Designing a minibinder for the RNA-binding protein KhpA

The target is KhpA, an RNA-binding protein from Clostridia; the sequence used here may be a single domain of it. The site is a helical surface that mixes hydrophobic side chains with polar and charged ones.

Target sequence: MKELLKTVVKPLLHHPEELQIEESREGKKIKLEVKVDPDDMGRIIGKGGKRANAIRSVMKAKGTIDGVRIIVDIVE

Starting binder, 85 residues: SLREKADILLIKEAKAFEALMKIPEDSPQAIKEFGELMDHLYVMVDLKNDINNGDYIGAAKKVKQGTKMIKKIRKGLAKAIPEHQ

Structure prediction before any mutation:
């Protein structure tokens, strides 16, 4: 899960080296907490949160394939 | 239904991102296909908004557009993945 999320997110960043993803599992729920450089925060969220919602949609579809529930939380 | 078709297209999107992981991420092809996958993803978001707003004509157009886009992206990814089979 973490590696797919990196693939989706990393090319969007001016500072990909500052990308941090924390993965935690609670049964069939996988939580991914994404931290980026503050300069990249607007870029990953996008206008009206559209990019963040798009990223969540891709991860939700992957969770459906794998039989797990994926939660993506963009922190900071 | 249009909602089911939208979900199928998003599943294909996720699988296409997985295929992208098999290509060197700094290659021109990986950069190109990433951009096309992001464009497709925005179409899928707009498609879901059309359905939620009851704009089924707009939604149907975006299903057709998204189907075309993902087919082209998958073809481009297939050409870029090194094959030994």
């Amino acid at each position: 899960m973490k590696e797919l999320l990196k693939t989706v997110v990393k090319p969007l960043l001016h500072h990909p080296e500052e990308l941090q993803i924390e993965e935690s599992r609670e049964g069939k729920k996988i939580k991914l907490e994404v931290k980026v450089d503050p300069d990249d925060m607007g870029r990953i969220i996008g206008k009206g949160g559209k990019r963040a919602n798009a990223i969540r949609s891709v991860m939700k579809a992957k969770g459906t394939i794998d039989g797990v529930r994926i939660i993506v939380d963009i922190v900071e | 239904s249009l909602r089911e078709k939208a979900d199928i297209l998003l599943i294909k999107e996720a699988k296409a991102f997985e295929a992208l992981m098999k290509i060197p991420e700094d290659s021109p092809q990986a950069i190109k296909e990433f951009g096309e996958l992001m464009d497709h993803l925005y179409v899928m978001v707009d498609l879901k908004n059309d359905i939620n707003n009851g704009d089924y004509i707009g939604a149907a157009k975006k299903v057709k557009q998204g189907t075309k886009m993902i087919k082209k992206i998958r073809k481009g990814l297939a050409k870029a993945i090194p094959e030994h089979q």

Each trial mutates the parent, the best binder so far, and is compared with it. All structures and binding outcomes are computational predictions, not experimental measurements.

Trial 1 makes L41F in the binder's helix 2, and the variant ranks lower. An aromatic ring replaces a branched aliphatic side chain, but neither design is reliably placed on the target, so contacts cannot explain the result.

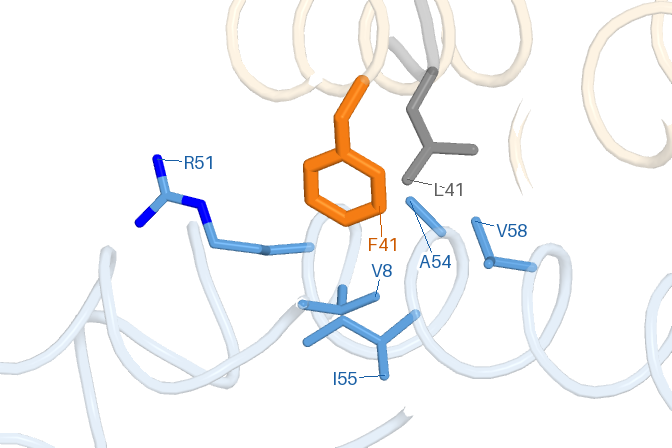
L41F, with the old side chain in gray, the new one in orange, and target V8, R51, A54, I55 and V58 in blue. Only one of the repeated predictions is pictured each time, with dashes for its possible hydrogen bonds; the description keeps to bonds found in a majority of the models.

Trial 2 combines A14M and F17I in helix 1 with D46Q in helix 2, and is predicted to impair binding. The mutations add bulk, remove a ring and neutralize a charge, respectively. The binding mode remains uncertain, and their effects cannot be separated.

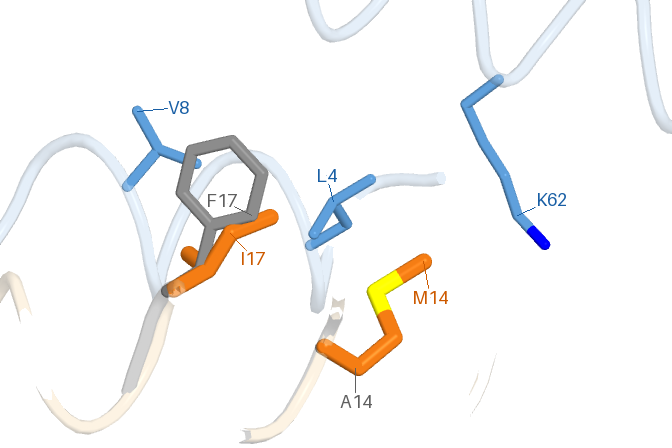
A14M and F17I with target L4, V8 and K62, the parent overlaid on the new pose.

In trial 3, L41I probably ranks lower. Isoleucine branches closer to the backbone and suits a helix less well than leucine, which may matter, but there is no dependable interface to inspect.

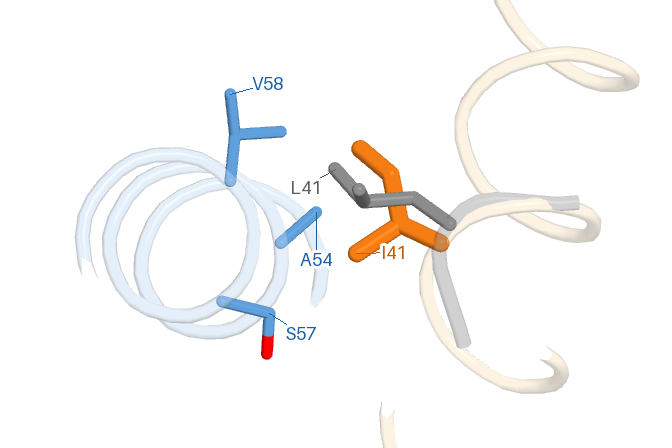
L41I with target A54, S57 and V58, the parent overlaid on the new pose.

With M38K in trial 4, predicted affinity falls. A positive charge replaces a hydrophobic side chain on helix 2, though what either residue touches is unresolved.

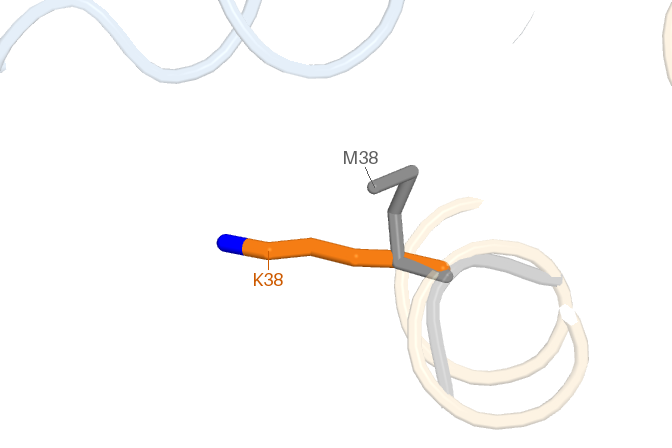
M38K, with the parent overlaid on the new pose and no target residue close enough to draw.

Trial 5 brings together F17Q, M21Y and L41T, and is expected to give a weaker binder. Hydrophobic positions on helices 1 and 2 turn polar, and position 21 gains a ring. The models still offer no settled arrangement from which to read a cause.

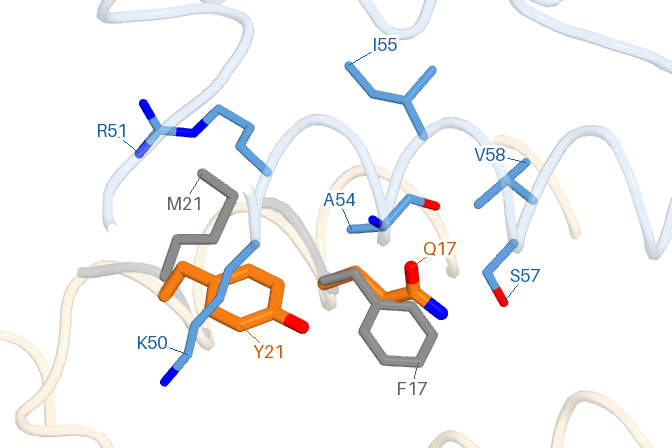
M21Y and F17Q with target K50, R51, A54, I55, S57 and V58, the parent overlaid on the new pose.

L20T, in trial 6, ranks lower. The smaller, more polar threonine may support helix 1 less well, but no reliable contacts are available to check this. The starting design remains the parent.

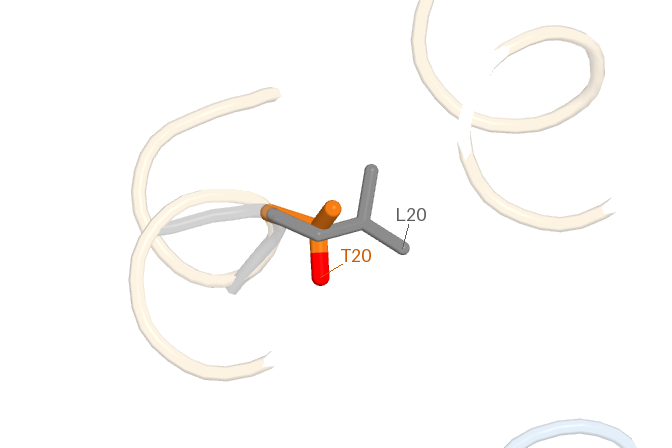
L20T, with the parent overlaid on the new pose and no target residue close enough to draw.

Trial 7 makes F34H in helix 2 and is predicted to improve binding greatly. The parent has no well-defined position on the target, whereas the variant does. Binder H34 lies against target P11 and L12 and forms a hydrogen bond to the backbone of target V8. Histidine keeps a flat ring for packing and adds nitrogens that phenylalanine lacks, so this directional bond plausibly helps fix the binder's orientation. The variant becomes the parent.

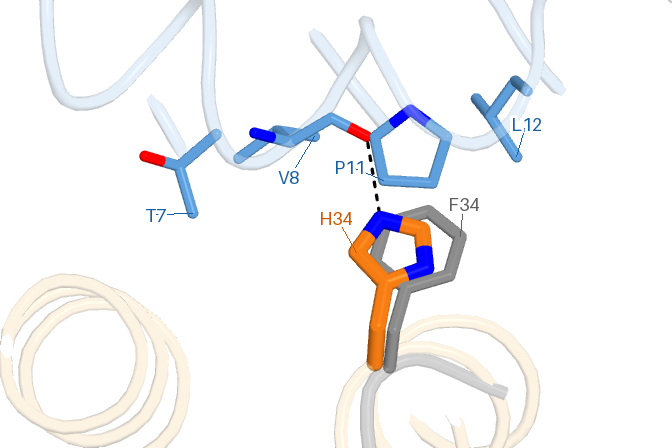
F34H with target T7, V8, P11 and L12.

Trial 8 combines F17G, E18D and E25D, and predicted affinity falls sharply. On the parent's helix 1, F17 rests on target V8 and V58, while E18 contacts target L4 and K62 and forms a salt bridge with the latter. Binder E25, in the following loop, pairs with target K10. The variant can no longer be placed with confidence. Glycine removes the ring and may loosen the helix, and the shorter aspartates may not reach the lysines, but the trial does not show which matters most.

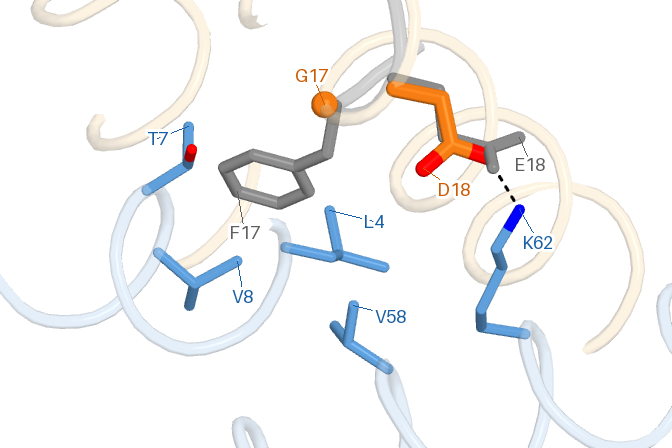
E18D and F17G with target L4, T7, V8, V58 and K62.

A14V in trial 9 leaves predicted affinity about the same. Binder A14, on helix 1, meets target A61 and K62; valine also reaches V58 and I65. Binder F17 gains contact with target L4, but binder K15 loses its packing against target I65, as does binder E18 against target L4 and K62. The gains and losses appear to cancel, and alanine stays.

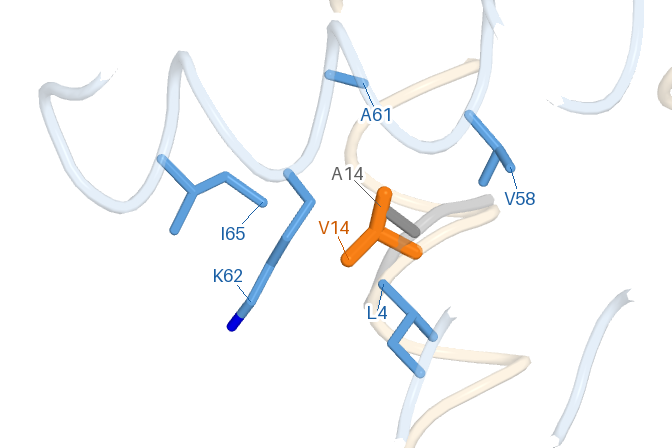
A14V with target L4, V58, A61, K62 and I65.

Trial 10 makes E13D, which is predicted to stabilize the complex. This helix 1 side chain becomes shorter and keeps its charge. Both versions only graze target V58, so the contacts leave the gain unexplained. D13 is carried forward.

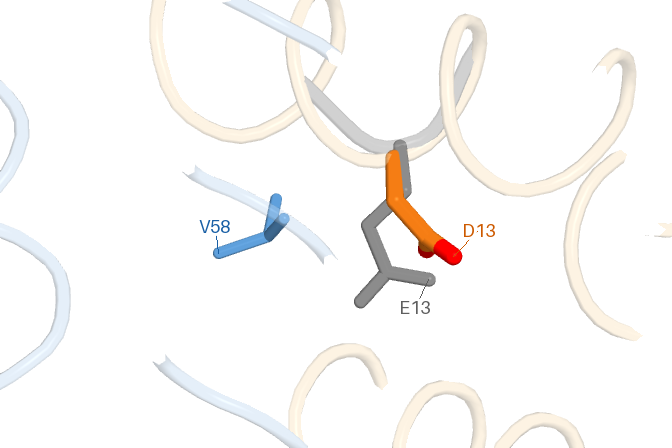
E13D with target V58.

In trial 11, K15R ranks about level with the parent and is not kept. Either residue on helix 1 leans on target I65, presumably because both have a long aliphatic stem.

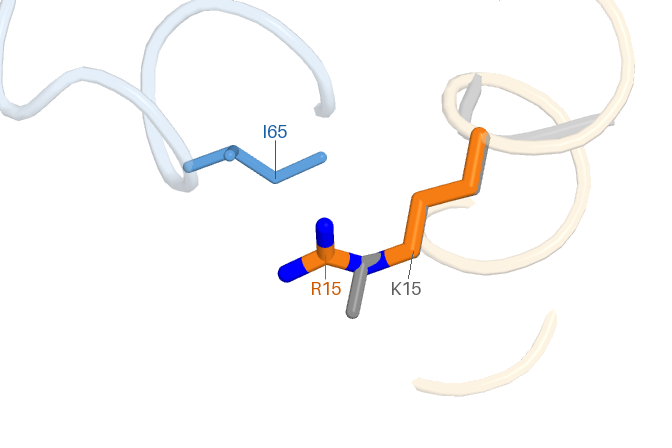
K15R with target I65.

K5A, in trial 12, makes little difference to predicted binding. Neither side chain maintains contact with the target from this spot early in helix 1, and the parent keeps lysine.

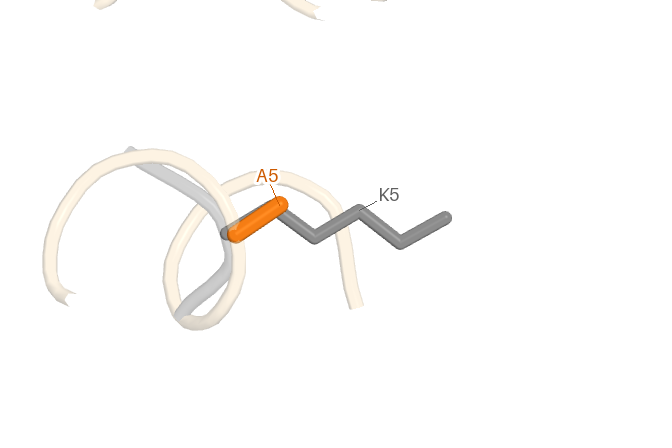
K5A, with no target residue near enough to show.

Trial 13 joins I8T and K15R in helix 1 with V43L in helix 2, and the ranking is essentially unchanged. Binder position 15 still meets target I65, while positions 8 and 43 have no lasting target contact before or after. The set is not adopted.

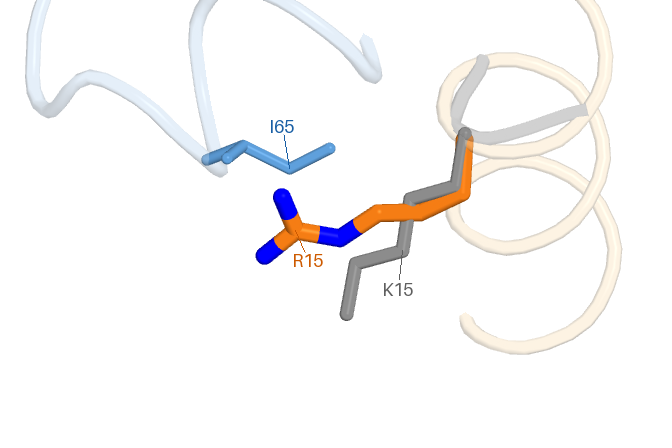
K15R, one of this trial's mutations, with target I65.

Trial 14 combines E4N in helix 1 with E33L and V43L in helix 2, and is expected to give a stronger binder. None of these positions consistently touches the target in either design. Removing two negative charges or adding helix-favoring leucines could act indirectly. V43L also appears in the neutral set of trial 13, but no mutation is isolated here. All three enter the parent.

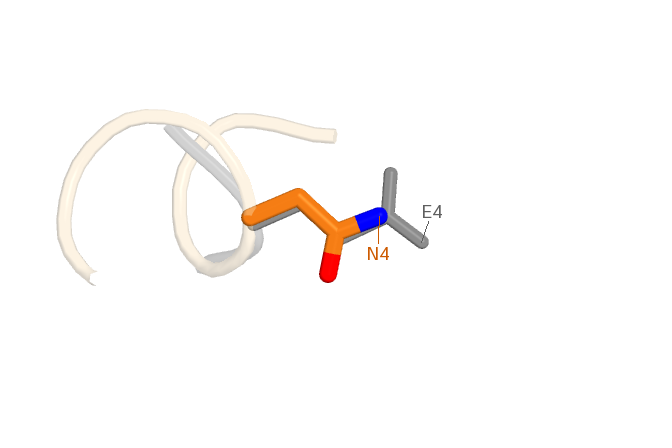
E4N, with no target residue near enough to show.

With P82R in trial 15, predicted affinity rises. The position lies near the end of binder helix 3, and neither residue holds a target contact. Replacing proline restores a backbone amide hydrogen and may let the helix finish more regularly, although the interface itself offers no explanation. R82 is kept.

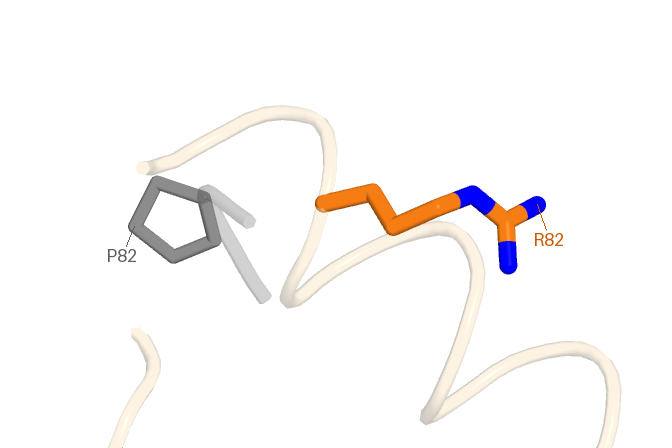
P82R, with no target residue near enough to show.

Trial 16 makes L41M and is predicted to destabilize the complex. Both side chains reach from helix 2 to target A54 and V58, so a change of partners is not the cause. Leucine may fit this hydrophobic patch more snugly than the more flexible methionine, and it stays in the parent.

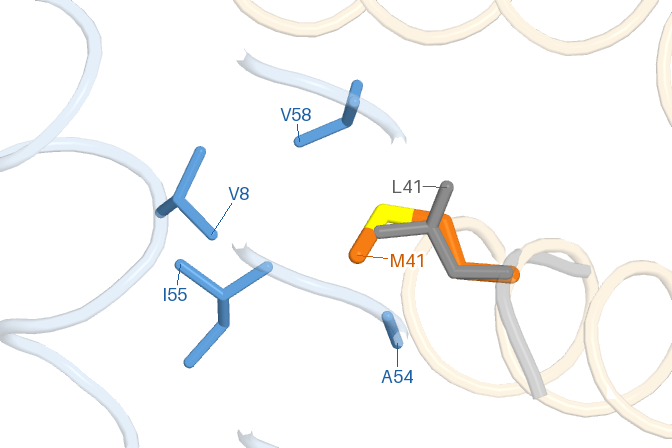
L41M with target V8, A54, I55 and V58.

In trial 17, E18N is predicted to impair binding. On helix 1, glutamate lies against target L4 and K62 and forms a salt bridge with K62, while the shorter, neutral asparagine only brushes L4. Binder H34 also loses a hydrogen bond that it makes to the backbone of target T7 in this parent. Lost charge pairing and reach likely contribute, and E18 is retained.

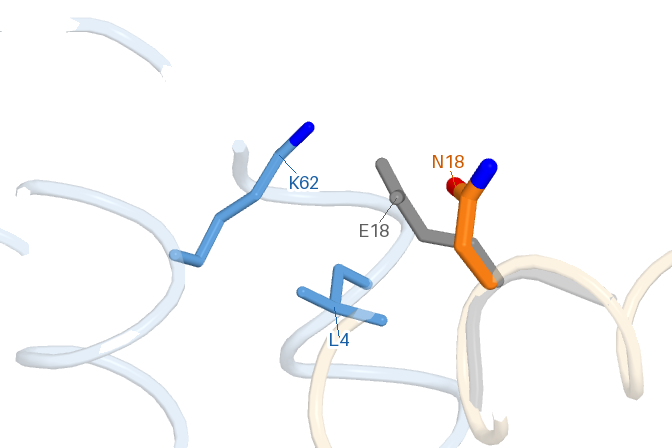
E18N with target L4 and K62.

The best design is the one from trial 15, carrying E4N, E13D, E33L, F34H, V43L and P82R. It ranks far higher than the start, and its interface is modeled with confidence.

Final sequence: SLRNKADILLIKDAKAFEALMKIPEDSPQAIKLHGELMDHLYLMVDLKNDINNGDYIGAAKKVKQGTKMIKKIRKGLAKAIREHQ

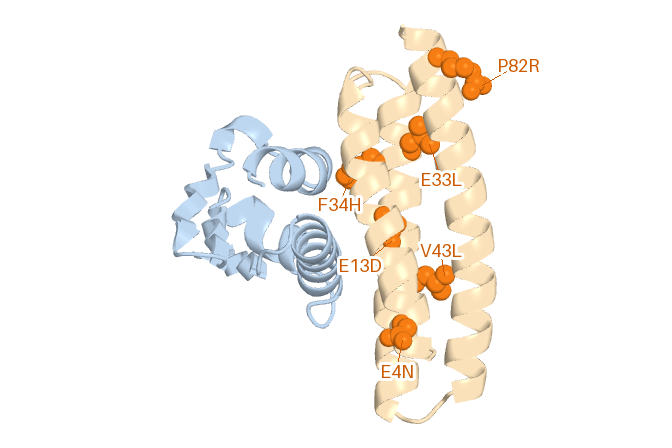
The final complex, with the target in pale blue, the binder in pale orange, and side chains that differ from the start as orange spheres.

The predictions favor a binder that covers KhpA's hydrophobic patch with two helices and meets the nearby lysines with acidic residues. The clearest preference is for histidine at binder position 34, where a ring with polar atoms contacts target V8, P11 and L12 and hydrogen bonds to the backbone of T7 and V8. The hydrophobic center is served by binder F17 on target V8 and V58, and binder L41 on target A54 and V58. Binder L10, I11, A14, K15, M21, M38 and V45 extend the packing, and Y42 adds a hydrogen bond to target R51. Binder E18, E25 and D46 pair with target K62, K10 and K50, respectively, though only E18 is tested alone.

The models tolerate valine at binder position 14 and arginine at 15. They also favor D13, R82 and the set of N4, L33 and L43, despite little or no target contact. They argue against a short, neutral residue at 18, and against removing the F17 ring while shortening E18 and E25. Leucine is best left at 41, and lysine kept away from 38, although apart from L41M that evidence comes from designs with an uncertain binding mode.